# Shaping a minibinder against dihydropteroate synthase

The surface covered by this binder consisted of several loops and their neighboring helices, where glycines and prolines lay among charged side chains. It belonged to dihydropteroate synthase from Nitrospinota, an enzyme of folate synthesis.

Target sequence: MPVQLKIKPGDRPAIMAVLNLTPDSFYRQSRNQGLDMALKATERFVEEGADIIDIGAESSRPGAIPISVEEEAGRLNSVVKEIKKQFTVQVSVDTYKPEVAEMVLDNGADIINDITGLSRYPEMANIIAKHNAGLILMHMKGTPLKMQDSPVYEDLFSEIKNFLSNGIQTAEQAGVGEDAIAVDPGIGFGKNLEHNLRLVANLKKFKELGKAVILGASRKSFIGKVLGLPVEQRLEGSLVAAIFGMLQGADVIRVHDVAPTWRALEMGQAFLEKEE

Starting minibinder, 94 residues: MEGLTPEEKREVIAYRIREGEHFLNWLAEQLAAGGAAFLMSLDDPIELFDEEMFEGPDAKELYANMDEGSREKVRALKARFEALLAAIEARRAQ

Predicted structure:
């Protein structure tokens, strides 16, 4: 049964919980301790209402040190396998490397979250199709050294839609299921404050691509710039962004704060069910 | 987090300092190559780095547990970071 990322009628958006496997988490000397911490976090997220766990072992921050396939897979493999063994939750793995993706899919991952939108390694699509897995395509705009092109954006929505449309085409040509593809406009990945505000407020424009739409706005800098608040004081702003995403047709909301987001989306859904 | 051997603590600290150096080199390259409009798009990576390296509770806990040599390296990274931020802000204002 291929992964389906679009929400069903009457359902609230799915909650995707962020699970980052940092190097210091896996330097704890019992491999069981690092795995136990990841499993306890997953248990908490599932109890709080997460539908998807998005696991990353390499920082997606521009300018971060890349790690090897062997190191990335070494952090991921047992965590993915044990999460799928112990929980019924869907598992997404944040990687753009085809070799890592194949390993984690072999260990039971359901979805690959490719922050490069297939632009770095288009052959990822073949691996996704082979495993009948889900694929998330995120838009990012790189540095001048990486994506040397015109000014930041001439037309924000057209540029992002064209990028994501190219990724969709690559994925479908490789045989990835049409309902197994989601798109993510990449809040905070090559966008300034005005861009990020416009993307959240007008998220529905990405529904025109015919795929599930993901919003990942949790605790990001645009919230802090609007409110003048540090990251630890951005919960309320993050919840407002999630509700705007829901109203704009988001299928998945990617967050750090599962329980508060669940409560906000449940209330939002209750209001929407009474909309005349 | 307690539970790391002294060697593992040294490795985590060394890794964090190396990450700091790598990001600041990357940021300097963006400043050298990028125009003002592009530099406006760097807020999220800059803020995340600041949080991870200097201002977040985990960063502050790690710093408090460093020897003085490592603390000096972190302070040098902070000074370099602030200088780069000032240069970026000056470019953004043009």
């Amino acid at each position: 049964m291929p992964v389906q990322l679009k929400i069903k009628p009457g359902d609230r958006p799915a909650i995707m919980a962020v699970l980052n496997l940092t190097p210091d988490s896996f330097y704890r000397q019992s491999r069981n301790q690092g795995l136990d911490m990841a499993l306890k976090a997953t248990e908490r997220f599932v109890e709080e209402g997460a539908d998807i766990i998005d696991i990353g072992a390499e920082s997606s921050r521009p300018g971060a040190i890349p790690i090897s396939v062997e190191e990335e897979a070494g952090r991921l493999n047992s965590v993915v396998k044990e999460i799928k063994k112990q929980f019924t939750v869907q598992v997404s793995v944040d990687t753009y490397k085809p070799e890592v993706a194949e390993m984690v899919l072999d260990n039971g991952a359901d979805i690959i979250n490719d922050i490069t939108g297939l632009s770095r390694y288009p052959e990822m699509a073949n691996i996704i199709a082979k495993h009948n897995a889900g694929l998330i395509l995120m838009h990012m705009k790189g540095t001048p050294l990486k994506m040397q092109d015109s000014p930041v954006y001439e037309d924000l929505f057209s540029e992002i839609k064209n990028f994501l449309s190219n990724g969709i085409q690559t994925a479908e040509q490789a045989g990835v299921g049409e309902d197994a593809i989601a798109v993510d406009p990449g809040i905070g990945f090559g966008k300034n404050l005005e861009h990020n505000l416009r993307l959240v407020a007008n998220l529905k424009k990405f529904k025109e691509l015919g795929k599930a739409v993901i919003l990942g706005a949790s605790r990001k800098s645009f919230i802090g710039k609007v409110l003048g608040l540090p990251v630890e004081q951005r919960l309320e702003g993050s919840l407002v962004a999630a509700i705007f995403g829901m109203l704009q047709g988001a299928d998945v909301i990617r967050v750090h704060d599962v329980a508060p987001t669940w409560r906000a989306l449940e209330m939002g859904q209750a209001f929407l069910e009474k909309e005349e | 987090m307690e539970g790391l051997t002294p060697e593992e603590k040294r490795e985590v600290i060394a890794y964090r300092i190396r990450e700091g150096e790598h990001f600041l080199n990357w940021l300097a390259e963006q400043l050298a190559a990028g125009g003002a409009a592009f530099l406006m798009s760097l807020d999220d990576p800059i803020e995340l780095f600041d949080e991870e390296m200097f201002e977040g509770p985990d960063a502050k806990e790690l710093y408090a547990n460093m020897d003085e040599g490592s603390r000096e390296k972190v302070r040098a990274l902070k000074a370099r970071f602030e200088a780069l931020l000032a240069a970026i802000e000056a470019r953004r204002a043009q």

Every structure here was computed, and every effect on binding was judged from a modelled interface rather than measured. All changes were made in the binder, each time starting from the best version so far, called the working design.

## 1. G34S

Gly34, in a binder loop, grazed the target's Pro144. The predicted effect of G34S was that binding became neither stronger nor weaker. Serine only brushed the target's Met147 and Gln148, probably too lightly to matter, and the change was not kept.

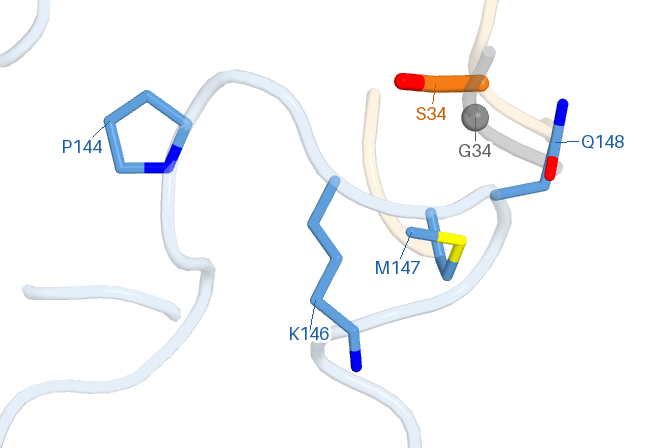
G34S, with the old residue in gray, the new one in orange and the target's Pro144, Lys146, Met147 and Gln148 in blue. Each close-up shows one of several predicted models, with close polar atoms joined by dashes; the text follows the consensus of the predictions, so the two can differ.

## 2. D44Q and E47P

In binder helix 2, Asp44 lay against the target's Gly188 and hydrogen-bonded to the side chain and backbone of its Ser221. The binder's Glu47 also touched that serine and formed a salt bridge with the target's Arg234. Under D44Q and E47P, predicted binding was far worse.

The variant could not be placed reliably on the target and was discarded. Lost polar bonds could explain this, as could a helix disrupted by proline, but the two changes were not tested separately.

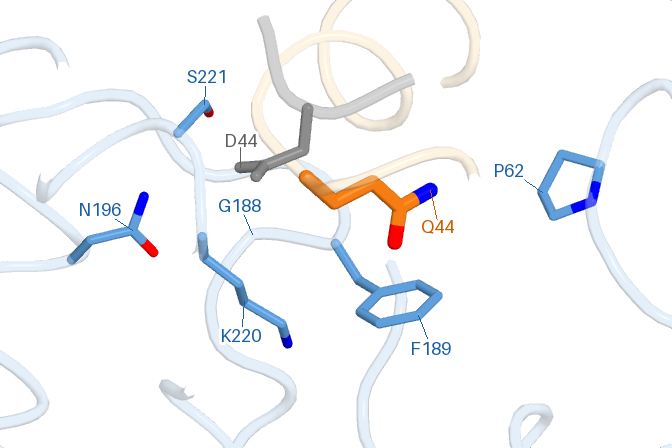
D44Q beside target residues including Gly188, Lys220 and Ser221.

## 3. S41T

Ser41, in binder helix 2, rested against the target's Gly190 and Lys191. Engineered into the working design, S41T was predicted to tighten binding greatly.

Threonine kept both contacts and also reached the target's Val152. Its extra methyl group probably filled a small nonpolar space without sacrificing the hydroxyl. This variant became the working design.

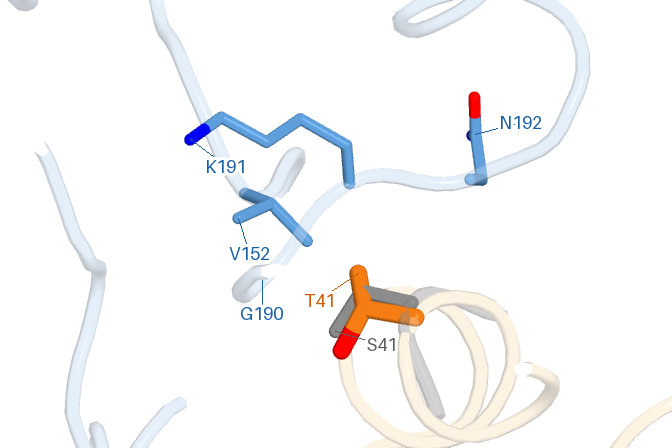
S41T with the target's Val152, Gly190, Lys191 and Asn192.

## 4. T41A

The binder's new Thr41 touched the target's Val152, Gly190 and Lys191. For binding, T41A was computed to be strongly unfavorable.

The binder shifted, and alanine met the target's Pro151 in place of Val152. Alanine lacks both the hydroxyl and the branch, so the fit may have depended on threonine's shape, its polarity or both. Thr41 stayed.

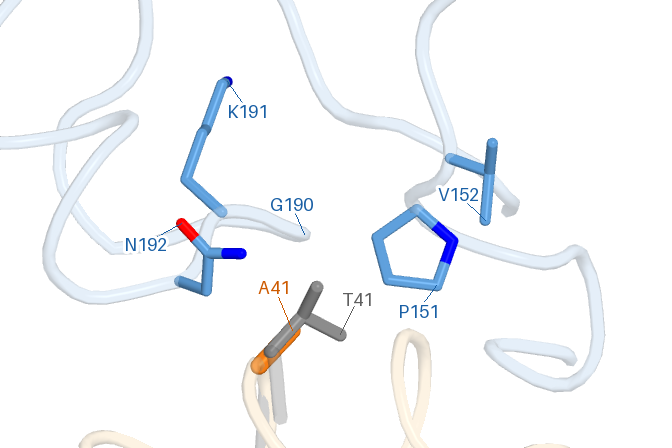
T41A with the target's Pro151, Val152, Gly190, Lys191 and Asn192.

## 5. F38Y and L48E

In binder helix 2, Phe38 lay on the target's Thr143 and Pro144, while Leu48 leaned on the target's Arg61. The expected effect of F38Y with L48E was stronger binding.

Tyrosine kept the ring's partners, whereas glutamate only skimmed the arginine. The added hydroxyl may have suited a partly exposed site, or the negative charge may have complemented the arginine, although no salt bridge appeared. Neither change could be credited alone, and both joined the working design.

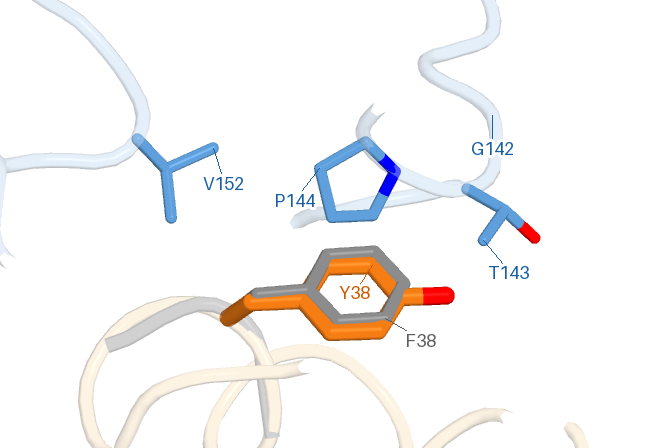
F38Y with the target's Gly142, Thr143, Pro144 and Val152.

## 6. L62I

Leu62, in binder helix 3, had no lasting contact with the target. Under L62I, modelled binding was essentially unaffected. Isoleucine also stayed off the interface, where such a conservative swap probably mattered little. Leucine was retained.

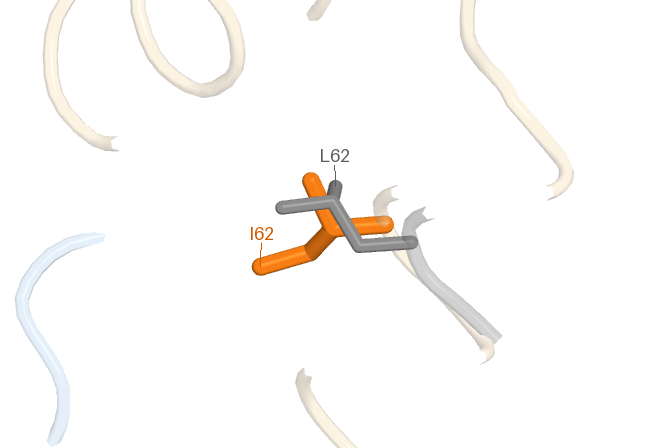
L62I, with no target residue near enough to be drawn.

## 7. F23Y and Q30I

In binder helix 1, Phe23 covered the target's Arg61 and Gly63, and Gln30 hydrogen-bonded to the target's Thr143. Introduced together, F23Y and Q30I were predicted to loosen binding.

Tyrosine kept the same partners, but isoleucine, whose side chain cannot hydrogen-bond, moved to the target's Met147. The binder's Leu4 and Tyr15 also lost contacts. These losses may have outweighed gains along helix 2, though neither change could be blamed alone. Both were dropped.

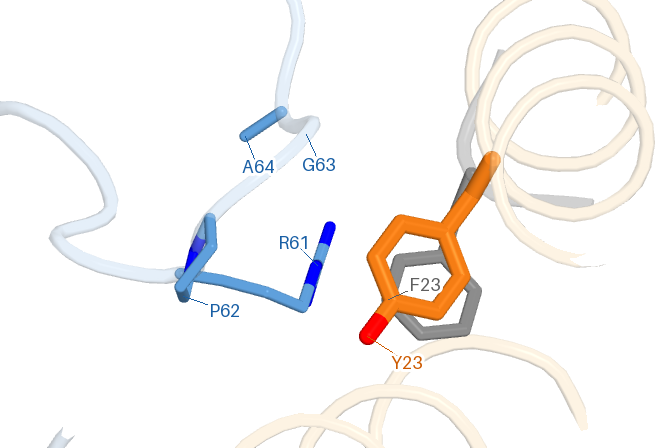
F23Y with the target's Arg61, Pro62, Gly63 and Ala64.

## 8. T41D and P45E

The binder's Thr41 sat against the target's Val152, Gly190 and Lys191. One helical turn along, Pro45 met the target's Arg61 and Pro62. T41D with P45E was computed to be highly unfavorable for binding.

Glutamate kept proline's partners, but aspartate made only glancing contacts, and the binder's Tyr38 left the target's Thr143 and Pro144. A charged group probably suited threonine's snug site poorly, although replacing proline may also have contributed. The working design stood.

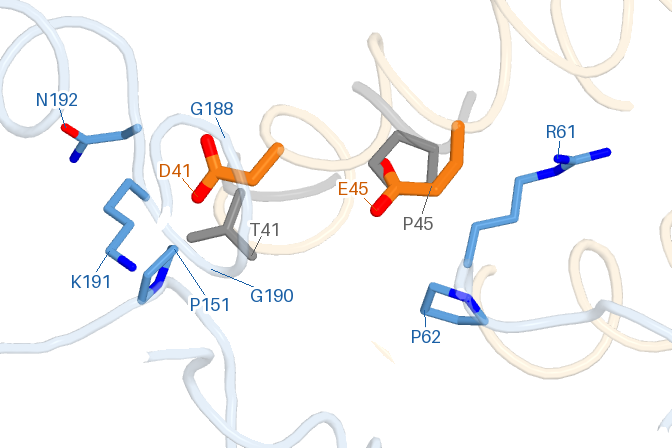
T41D and P45E among target residues including Arg61, Pro62, Pro151, Gly190 and Lys191.

## 9. M40Q

Met40, in binder helix 2, lightly touched the target's Lys191 and Asn192. The predicted effect of M40Q was that binding stayed about level. Glutamine brushed the same pair, suggesting a peripheral position, and was not adopted.

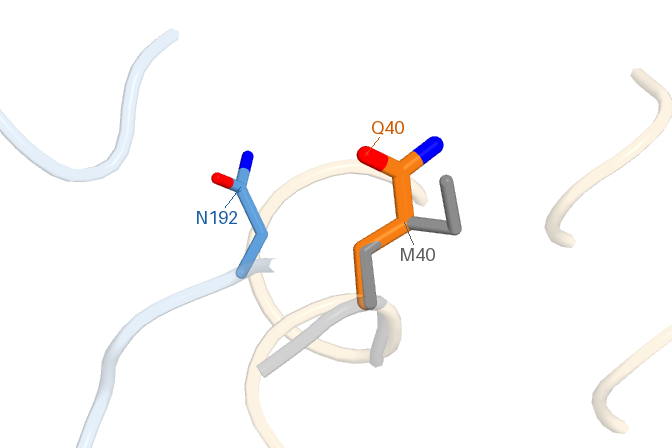
M40Q near the target's Asn192.

## 10. E2D and G35R

Both positions lay in binder loops, with Glu2 grazing the target's Arg28 and Gln33, and Gly35 the target's Gln148. Under E2D and G35R, predicted binding was worse.

Aspartate kept only the faint glutamine contact. Arginine reached the target's Thr143 and hydrogen-bonded to the backbone of its Pro144, while the binder's Gln30 lost its hydrogen bond to that threonine. Arginine may have competed for the site or strained a loop that needed glycine, but its effect was not isolated. Neither change was kept.

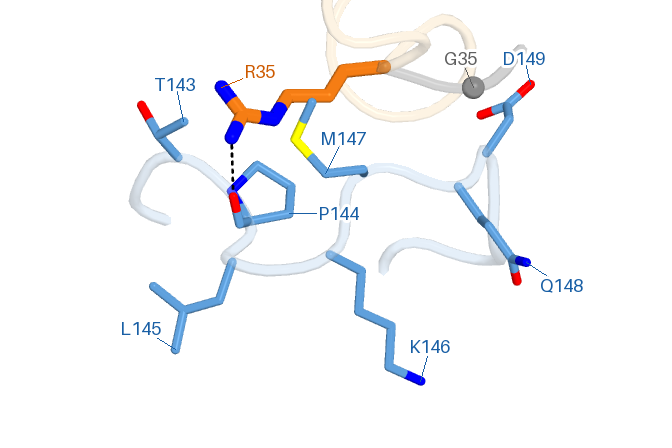
G35R beside the target's stretch from Thr143 to Asp149.

## 11. E72A

Glu72, in binder helix 4, made no persistent contact with the target. Built into the working design, E72A was expected to preserve binding. Alanine found no partner either, consistent with a position outside the interface, and glutamate remained.

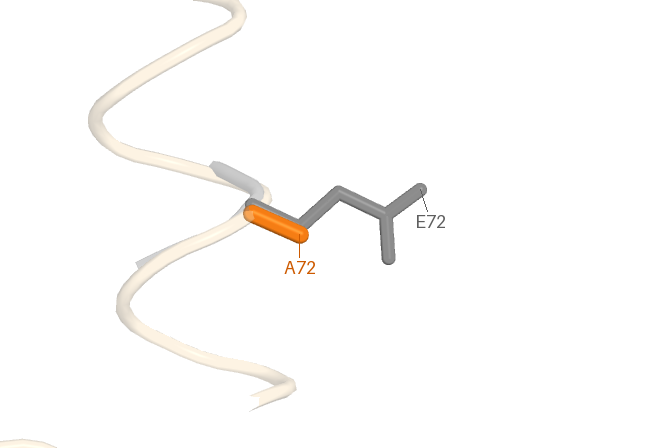
E72A, with no target residue close enough to appear.

## 12. E51Q

Glu51, in binder helix 2, rested on the target's Val231, near the negative charge of its Glu232. For binding, E51Q was computed to be roughly neutral. Glutamine kept the valine contact and removed the like-charge pairing, so that repulsion was probably mild. The change was not carried forward.

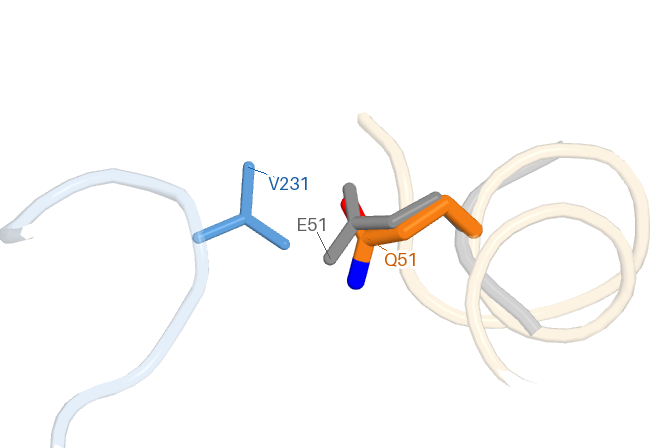
E51Q beside the target's Val231.

## 13. R18L and M40R

Arg18, in binder helix 1, skimmed the target's Ile65, as the binder's Met40 did the target's Lys191 and Asn192. The expected effect of R18L with M40R was little difference in binding.

Leucine settled against the isoleucine, and the new arginine remained peripheral. Contacts lost by the binder's Tyr15 and Phe23 may have offset any gain. The working design was unchanged.

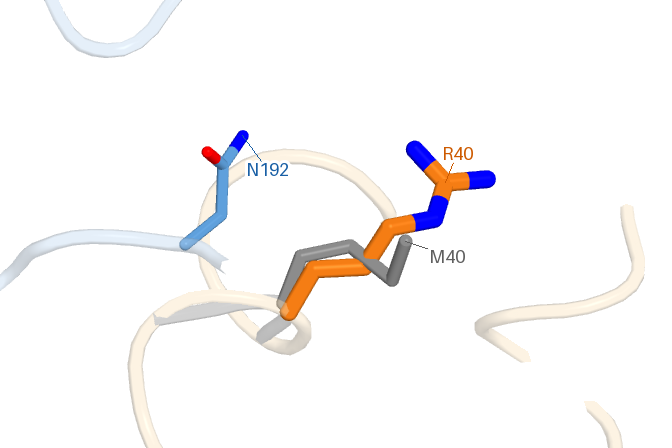
M40R near the target's Asn192.

## 14. R16N

Arg16, in binder helix 1, formed a salt bridge with the target's Asp24. Under R16N, modelled binding was about the same.

Asparagine made no stable contact, while the binder's Glu19 gained a hydrogen bond to the backbone of the target's Ile65. Either that compensated, or the bridge contributed little, as is common for ion pairs exposed to water. Arginine stayed.

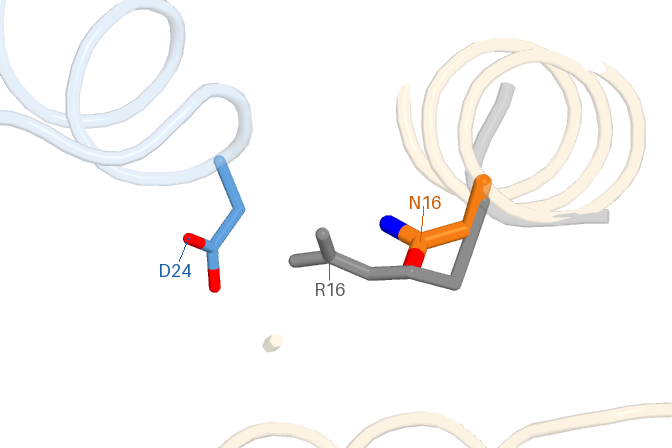
R16N with the target's Asp24.

## The resulting design

The best design was variant 5, carrying F38Y, S41T and L48E. Its interface was modelled with confidence, and its predicted binding was far better than that of the starting design.

Final sequence: MEGLTPEEKREVIAYRIREGEHFLNWLAEQLAAGGAAYLMTLDDPIEEFDEEMFEGPDAKELYANMDEGSREKVRALKARFEALLAAIEARRAQ

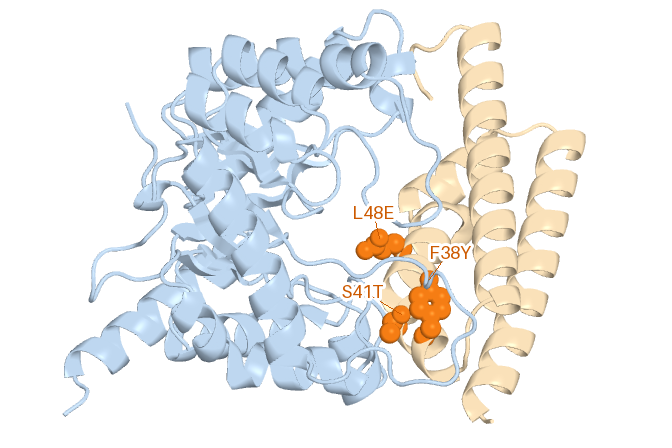
The whole final complex, with the target in pale blue, the binder in pale orange and the side chains changed by F38Y, S41T and L48E as orange spheres.

## What this target wants from a binder

The predictions most clearly favored threonine at binder position 41, a small, branched, uncharged side chain against the target's Val152, Gly190 and Lys191. They also favored keeping the acidic pair Asp44 and Glu47, facing the target's Ser221 and Arg234. An aromatic Tyr38 on the target's Thr143 and Pro144 was favored together with the binder's Glu48.

In the models, the binder's Phe23, Trp26, Pro45 and Phe49 laid rings over the target's Arg61 to Gly63 loop. The binder's His22 hydrogen-bonded to that loop's backbone, and its Glu52 paired with the arginine, although none of these positions was tested alone. More tentatively, the predictions favored a polar glutamine at binder position 30 and glycine at 35.

Changes at the rim or away from the interface mostly made little difference. The predictions argued most strongly against shrinking the binder's Thr41, making positions 41 and 45 acidic together, or replacing the acids at 44 and 47 with glutamine and proline.